# Side-chain swaps in a minibinder against a tail assembly chaperone

The target was the tail assembly chaperone from Methylomagnum ishizawai, possibly a single domain of it.

Target sequence: MSEPKITLKPESGETTVTDALGRRLALRKPGRVRSFKFFEALGAQASVNPMCVQMFQFALFLTAIDGKPVEPCHTLIDMEALADVLGDEGCGAIDRAAQEAWGQSQEEALTAAIKKWRAMLDSGKPLGS

Starting binder sequence: SEEEEEGLSPEEREELRVKRIIGASIAIYAGWLFQALEVADDENKPRIEELLRNAMARSYALR

The predicted pose of the binder on its target:
Amino acid sequence: MSEPKITLKPESGETTVTDALGRRLALRKPGRVRSFKFFEALGAQASVNPMCVQMFQFALFLTAIDGKPVEPCHTLIDMEALADVLGDEGCGAIDRAAQEAWGQSQEEALTAAIKKWRAMLDSGKPLGS
Amino acid sequence: SEEEEEGLSPEEREELRVKRIIGASIAIYAGWLFQALEVADDENKPRIEELLRNAMARSYALR
């Protein structure tokens, strides 16, 4: 057998986890537009607060609870309500599963994007030019 | 930027450290927005650009 690079790669775009309360949580790797909409719903002040981002990042990934689809959160109020439903057990399970499934690839992509951001700030060029 | 820190009081050094932390948090946020901008449609693009402009303004205000 050759040494394939792809024993389970590309990474799956979807995964599931069962939380400590026995709920089956369906997760999907967020597309870039969903990521933007998450930050838009969270708001500009909370979006630069790492504690707030960590508190609500489950909303990036969660698509269903026990087979029932979860609608995307559009506001911070939506996120707060869903966080209450999930509790520490649900949110923690999502965080761990998403980190295991997608953490490295998301970090790599984000690092490249931050480099572009810093270069743009240093150049003084206007956005979109 | 050790030259920028020279002659600063302990309180001024702490303020500089806090500004760097805030700047890094903005950079992470902007990084997510840049990823979205690369694939944005006509509806989302101006909204993402507005958020990025605000992030730029916040970053410049720290300097």

All structures and effects on binding were computed predictions, not measurements.

## Trial 1

The binder's Ala27→Met/Arg47→Tyr variant was predicted to bind far less avidly than the starting design, which remained the running best. No reliable pose emerged. In the binder's second helix, Arg47 had rested on target Phe36 and formed a salt bridge with target Glu40, which neutral tyrosine cannot do. In the first helix, Ala27 had only grazed target Ile114, Trp117 and Arg118, where methionine may have been too long.

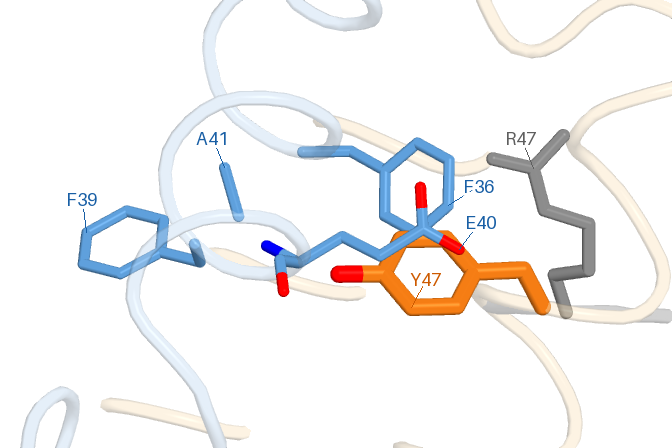
Arg47→Tyr overlaid on the earlier pose near target Phe36 and Glu40, with the old side chain gray, the new one orange and target residues blue. In every panel, a dashed line is a polar contact in that particular model; the discussion ignores those that don't recur across predictions.

## Trial 2

With Ala36→Gly/Val39→Gln, modelled engagement faded sharply, and the pair was dropped. The binder's placement became uncertain. Both original side chains had leaned on target Arg32, whose long stem offers a nonpolar surface. Glycine removed a methyl group and may have loosened the helix, while glutamine made a hydrophobic contact site polar.

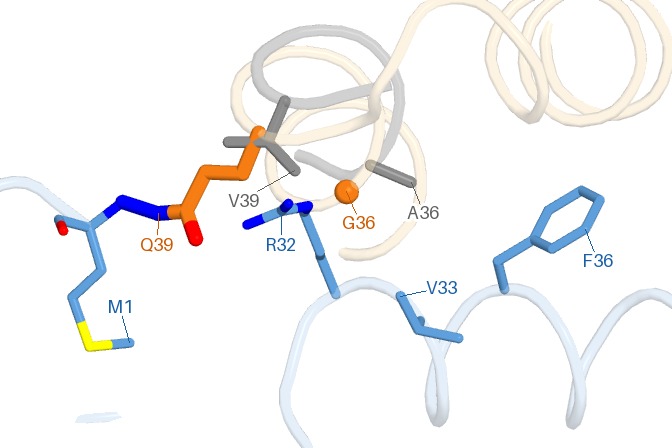
Ala36→Gly and Val39→Gln near target Arg32, Val33 and Phe36.

## Trial 3

As a result of Ser25→Ala/Glu49→Arg, predicted affinity fell steeply, and the running best stood. Binder Ala25 kept serine's contact with target Val48 and added Pro50. Binder Glu49 had lain against target Leu127, but arginine only brushed Leu127 and Gly128. Binder Gln35 also lost its backbone hydrogen bond with target Arg32. These modest changes did not clearly explain so large a decline.

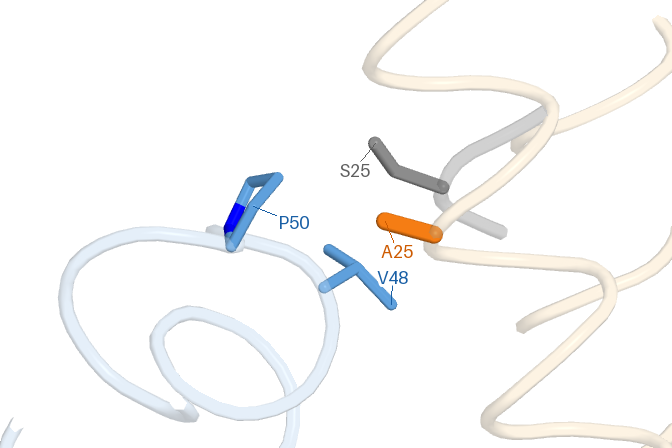
Ser25→Ala beside target Val48 and Pro50.

## Trial 4

The Leu37→Glu/Ala55→Asn variant was expected to bind much less avidly than the running best and was discarded. Binder position 37 made no lasting target contact either way, while Asn55 met target Trp117 as alanine had. Binder Ile26 and Phe34 picked up contacts, but Gln35 and Ala36 lost interactions with target Arg32, and binder Glu38 lost its salt bridge to target Lys116. Losing leucine may have unsettled the binder's own packing, or the amide may have suited the tryptophan surface poorly.

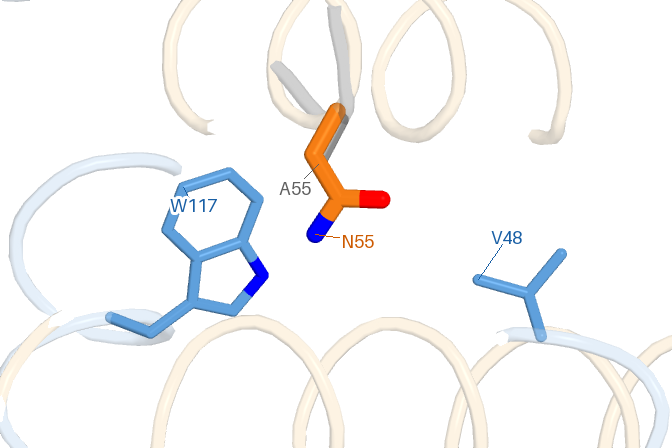
Ala55→Asn with target Val48 and Trp117.

## Trial 5

Computed engagement weakened greatly with Glu38→Leu/Tyr60→Leu, so neither swap was kept. The complex could not be modelled with confidence. Binder Glu38 had formed salt bridges with target Arg32 and Lys116, and binder Tyr60 had rested on target Leu121 and hydrogen-bonded to its backbone. Leucine's side chain can supply neither polar interaction, a plausible cause of the decline.

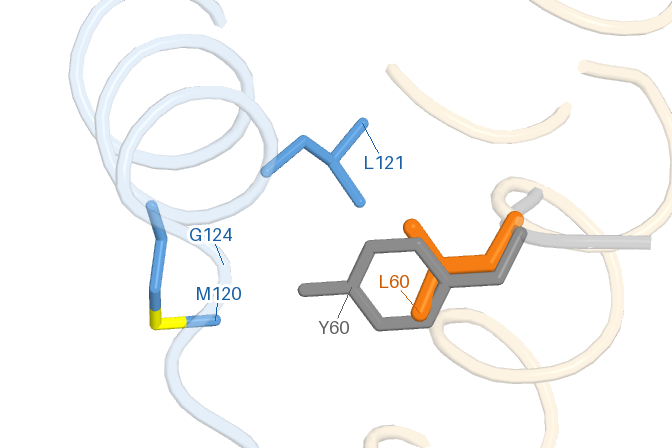
Tyr60→Leu near target Met120, Leu121 and Gly124.

## Trial 6

Phe34→His/Ala36→Arg brought a large drop in predicted affinity and was set aside. There was no dependable pose to inspect. Binder Phe34 had nestled against target Trp117 and Met120, a hydrophobic patch probably less suited to polar histidine. Arginine in place of binder Ala36 would also have put bulk and positive charge beside target Arg32.

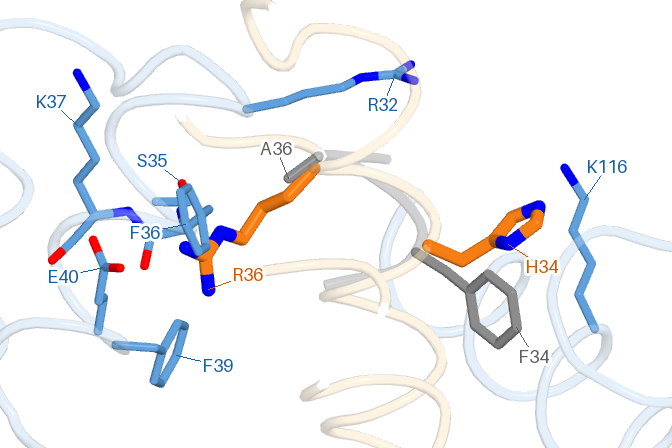
Phe34→His and Ala36→Arg superimposed on the earlier pose near target Arg32, Phe36 and Lys116.

## Trial 7

The Trp32→Phe/Ala55→Leu variant was predicted to bind less avidly than the running best, which stayed in place. Binder Phe32 retained tryptophan's contacts with target Ser35, Phe39 and Leu110, and binder Leu55 still met target Trp117. Binder Ile26 gained contact with Trp117, while binder Gln35 left target Ala109. Such similar contacts offered little explanation, although leucine may have crowded a space that fitted alanine.

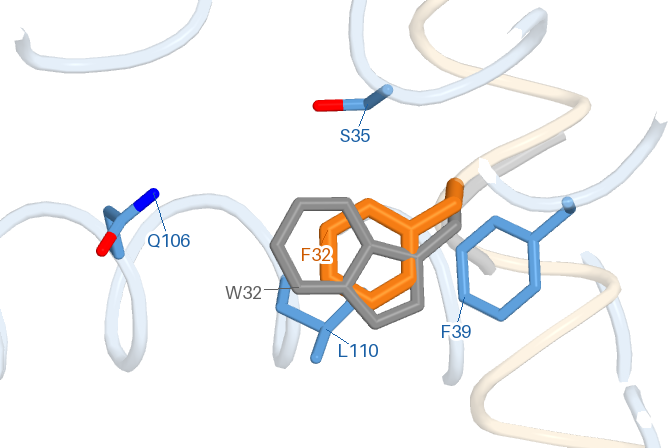
Trp32→Phe among target Ser35, Phe39 and Leu110.

## Trial 8

With Ile26→Ser/Ser59→Thr, modelled engagement faded markedly, and the swaps were abandoned. The binder had no well-defined placement. Its Ile26 had covered target Val48, and small, polar serine would offer much less hydrophobic surface. Its Ser59 had sat against target Leu121, where threonine's branch may have fitted awkwardly within a helix.

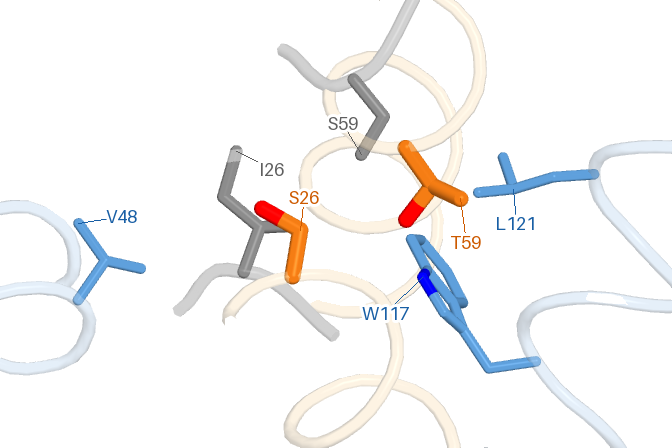
Ile26→Ser and Ser59→Thr laid over the earlier pose near target Val48, Trp117 and Leu121.

## Trial 9

As a result of Tyr29→Trp/Trp32→His, predicted affinity increased, and this variant became the running best. Binder Trp29 kept tyrosine's contacts with target Phe39, Ser47 and Val48 and extended to Ala44. Binder His32 stayed on target Phe39 and Leu110 but no longer reached Ser35.

Elsewhere, binder Phe34 gained target Lys116, and binder Gln35 traded target Ala109 for Ala113. Binder Ala36 and Met56 lost touch with target Arg32 and Met120, respectively. The swapped sites lay about a helical turn apart, so enlarging one ring while shrinking the other may have improved their joint fit around Phe39. Neither was tested alone.

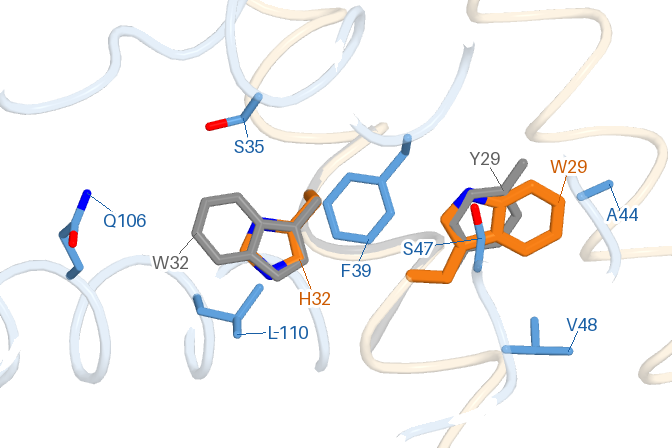
Tyr29→Trp and Trp32→His around target Phe39, Ala44, Val48 and Leu110.

## Trial 10

The Ile26→Met/Leu52→Val variant was expected to bind far less avidly than the new running best and was not retained. Its pose was unreliable. In the running best, binder Ile26 touched target Val48 and Trp117, and binder Leu52 touched target Leu127. Both replacements were hydrophobic, so shape may have mattered: methionine is more flexible than isoleucine, and valine is shorter than leucine.

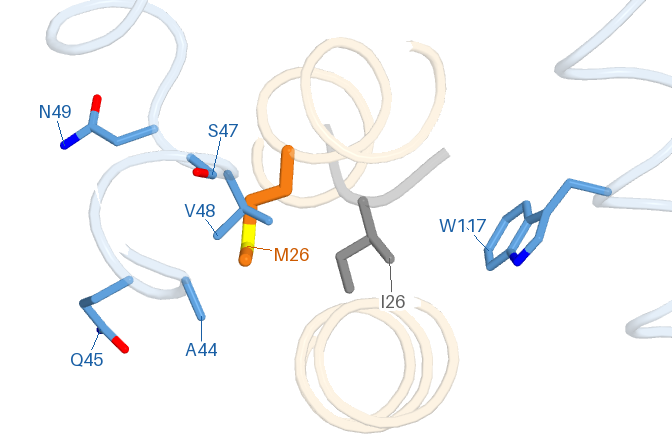
Ile26→Met overlaid on the earlier pose near target Val48 and Trp117.

## Trial 11

Predicted engagement fell away sharply with Ser25→Tyr/Ala36→Trp, leaving the running best unchanged. No convincing complex was obtained. Binder Ser25 had fitted against target Val48 and Pro50, and binder Ala36 against target Phe36. With small side chains already reaching the target, large rings may have held the helix away from it.

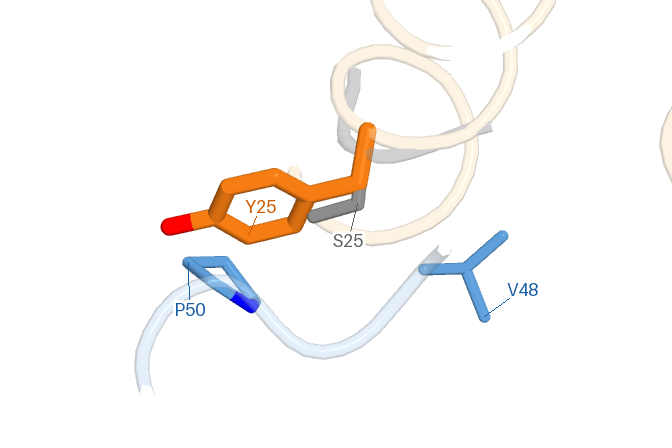
Ser25→Tyr superimposed on the earlier pose beside target Val48 and Pro50.

## Trial 12

Ala55→Leu/Tyr60→Leu lowered predicted affinity substantially and was dropped. Binder Leu55 pressed on target Trp117, which alanine had only skimmed in the running best. Binder Leu60 scarcely reached target Leu121 and lacked tyrosine's hydrogen bond to its backbone. Binder Gln35 lost its hydrogen bond with target Arg32 and its contact with Ala113. Binder Ile21, Leu33 and Ala36 gained contacts, but the extra packing apparently did not compensate.

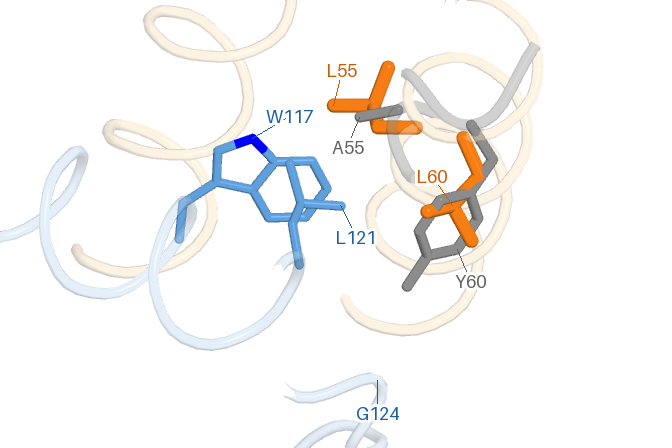
Ala55→Leu and Tyr60→Leu near target Trp117 and Leu121.

## Trial 13

The Ala27→Ile/Trp29→Asn variant was predicted to bind much less avidly than the running best and was discarded. Its position on the target was unresolved. Asparagine could hardly have covered the surface that binder Trp29 spanned across target Phe39, Ala44, Ser47 and Val48. Binder Ala27 already touched target Trp117, so isoleucine may also have been too bulky.

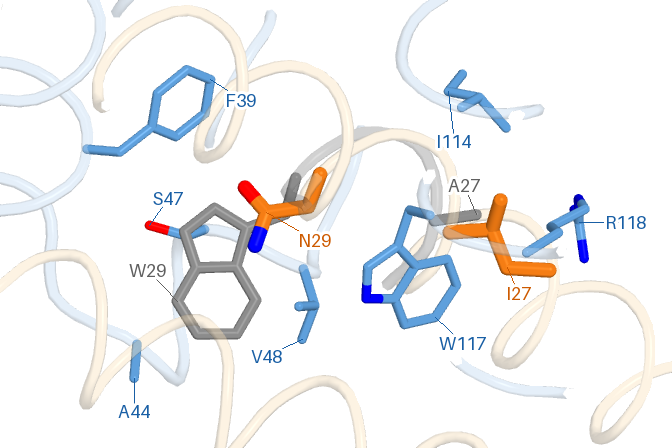
Ala27→Ile and Trp29→Asn laid over the earlier pose near target Phe39, Val48 and Trp117.

## Trial 14

With His32→Arg/Phe34→Leu, computed engagement faded strongly, and the running best stood. Binder Arg32 kept histidine's contact with target Phe39 but lost Leu110. Binder Leu34 preserved phenylalanine's contacts with target Lys116, Trp117 and Met120. This suggested, without proving, that the trouble lay in placing a flexible, charged chain between hydrophobic residues.

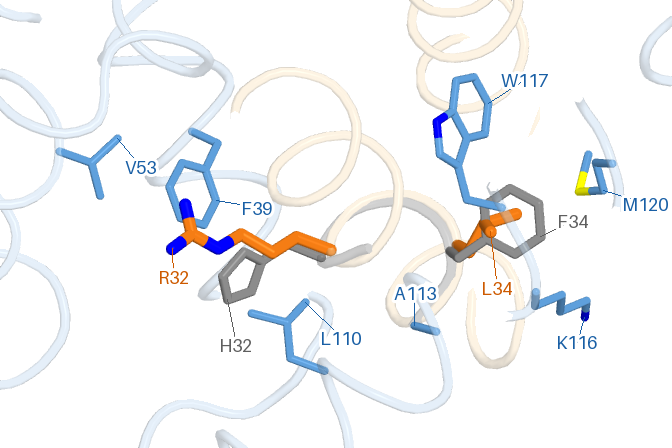
His32→Arg and Phe34→Leu with target Phe39, Leu110, Trp117 and Met120.

## Trial 15

As a result of Ser25→Leu/Arg47→Trp, predicted affinity dropped heavily, and neither swap was carried forward. The pose was again uncertain. Leucine may have crowded target Val48 and Pro50, where binder Ser25 had fitted. Tryptophan might still have covered target Phe36 but could not replace binder Arg47's salt bridge with target Glu40.

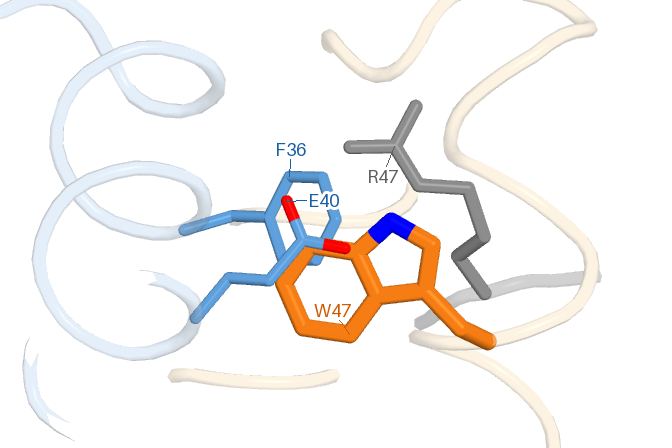
Arg47→Trp overlaid on the earlier pose beside target Phe36 and Glu40.

## Trial 16

The Gly23→Leu/Arg63→Met variant was expected to bind about as well as the running best and did not replace it. Binder position 23 had no persistent target contact before or after. At the binder's tail, methionine gave up Arg63's salt bridge with target Asp122. Binder Met56 regained target Met120, while binder Phe34 lost target Lys116 and binder Gln35 lost its hydrogen bond with target Arg32. The terminal salt bridge may have contributed little, or other changes offset its loss.

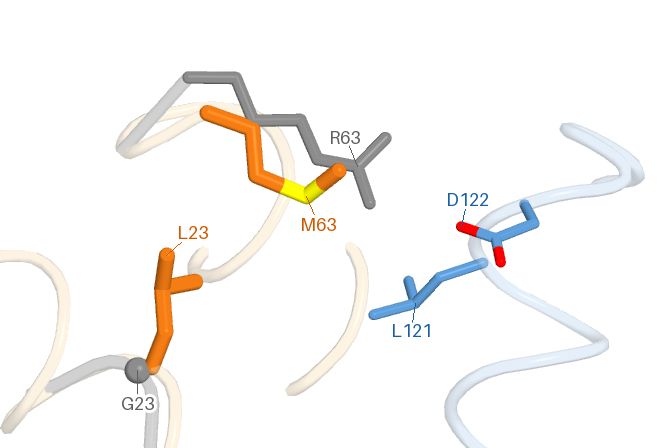
Gly23→Leu and Arg63→Met, shown with target Leu121 and Asp122.

## Trial 17

Modelled engagement declined steeply with Ala27→Val/Leu51→Thr, and the pair was set aside. Binder Val27 added target Ile114 to alanine's contact with Trp117, and binder Thr51 still met target Phe36. However, binder Glu49, Arg58 and Ser59 lost their packing against target Leu127, Val48 and Leu121, respectively. Added bulk at 27 or a smaller, more polar side chain at 51 may have unseated the second helix.

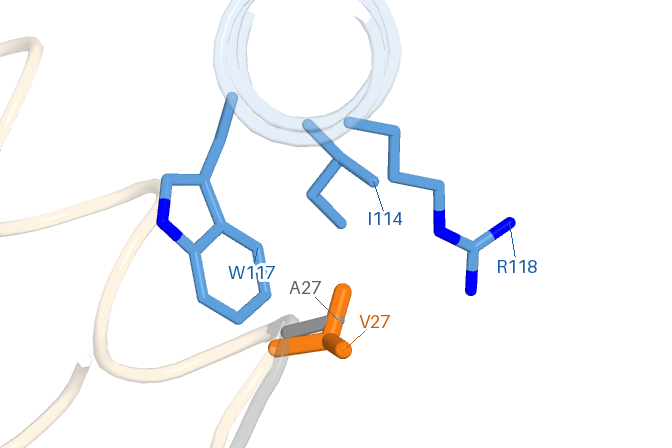
Ala27→Val beside target Ile114, Trp117 and Arg118.

## Trial 18

Ala24→Met/Ala27→Arg greatly reduced predicted affinity and was not kept. The binder adopted a different pose. Its Ala24 had just brushed target Arg118, whereas Met24 lay on target Asp95, Ala98 and Gln99, with a backbone hydrogen bond to Gln106. Binder Arg27 left alanine's place on target Trp117 for Gln106, Glu107 and Leu110, also hydrogen-bonding to Gln106. The long side chains probably did not fit the original arrangement.

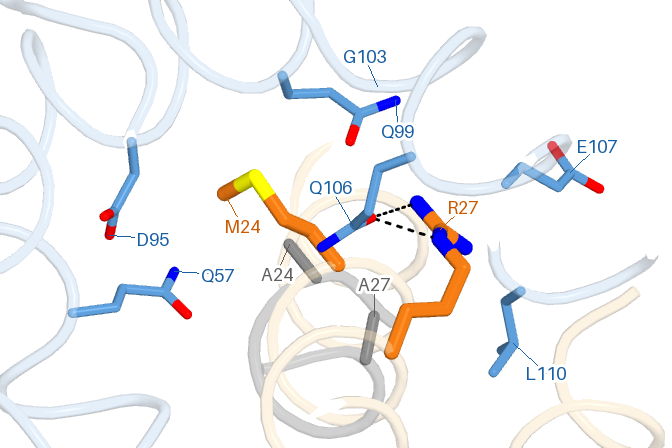
Ala24→Met and Ala27→Arg with the old binder laid onto the new pose, near target Asp95, Gln99, Gln106 and Leu110.

## Trial 19

The Gly31→Ala/Phe34→Leu variant was predicted to bind more avidly than the running best and replaced it. Binder Gly31 had hardly reached target Leu110, Ala113 and Ile114, while alanine settled against them. Its methyl group plausibly filled a small hydrophobic gap and stabilized the helix. Binder Leu34 again retained contact with target Lys116, Trp117 and Met120. Alanine was the more obvious explanation, although neither swap was isolated.

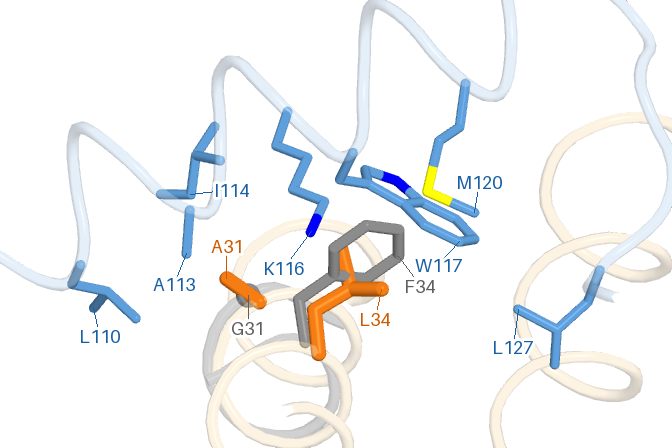
Gly31→Ala and Phe34→Leu against target Leu110, Ala113, Ile114, Trp117 and Met120.

## The best design and what the target favored

The overall best carried Tyr29→Trp/Gly31→Ala/Trp32→His/Phe34→Leu. It was predicted to bind better than the starting design, with a confidently modelled interface.

Final binder sequence: SEEEEEGLSPEEREELRVKRIIGASIAIWAAHLLQALEVADDENKPRIEELLRNAMARSYALR

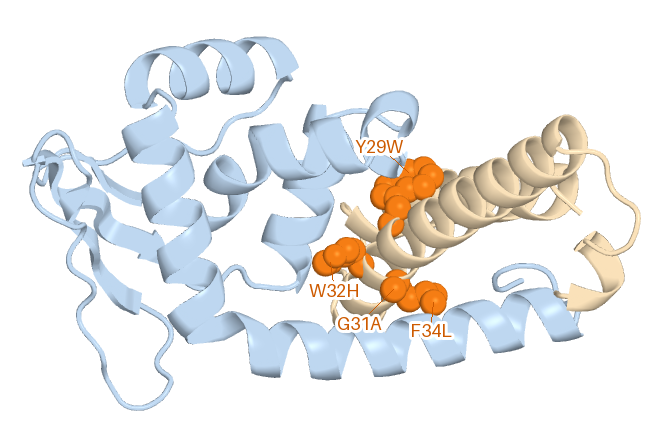
The final complex, with the target pale blue, the binder pale orange and side chains that differ from the start as orange spheres.

Because swaps came in pairs, preferences at single positions remained inferences. The predictions favored a closely fitted, largely hydrophobic first helix. Binder Ile26 and Trp29 covered target Val48, and Trp29 shared target Phe39 with the compact ring of binder His32. Binder Ala31 fitted against target Leu110, Ala113 and Ile114, while hydrophobic Leu34 covered target Trp117 and Met120. From the second helix, binder Ile48 and Leu51 met target Phe36, and binder Leu52 and Met56 met target Trp117 and Leu127.

The favored designs also kept polar partners: binder Glu38 for target Arg32 and Lys116, binder Arg47 for target Glu40, and binder Tyr60 for the backbone of target Leu121. The binder's terminal salt bridge to target Asp122 appeared more dispensable.

The predictions argued against removing those partners, putting small polar residues at binder positions 26 or 29, or placing arginine at 32. They favored keeping binder positions 25, 27, 36 and 55 small, since every variant that enlarged one fared worse, even when it gained contacts.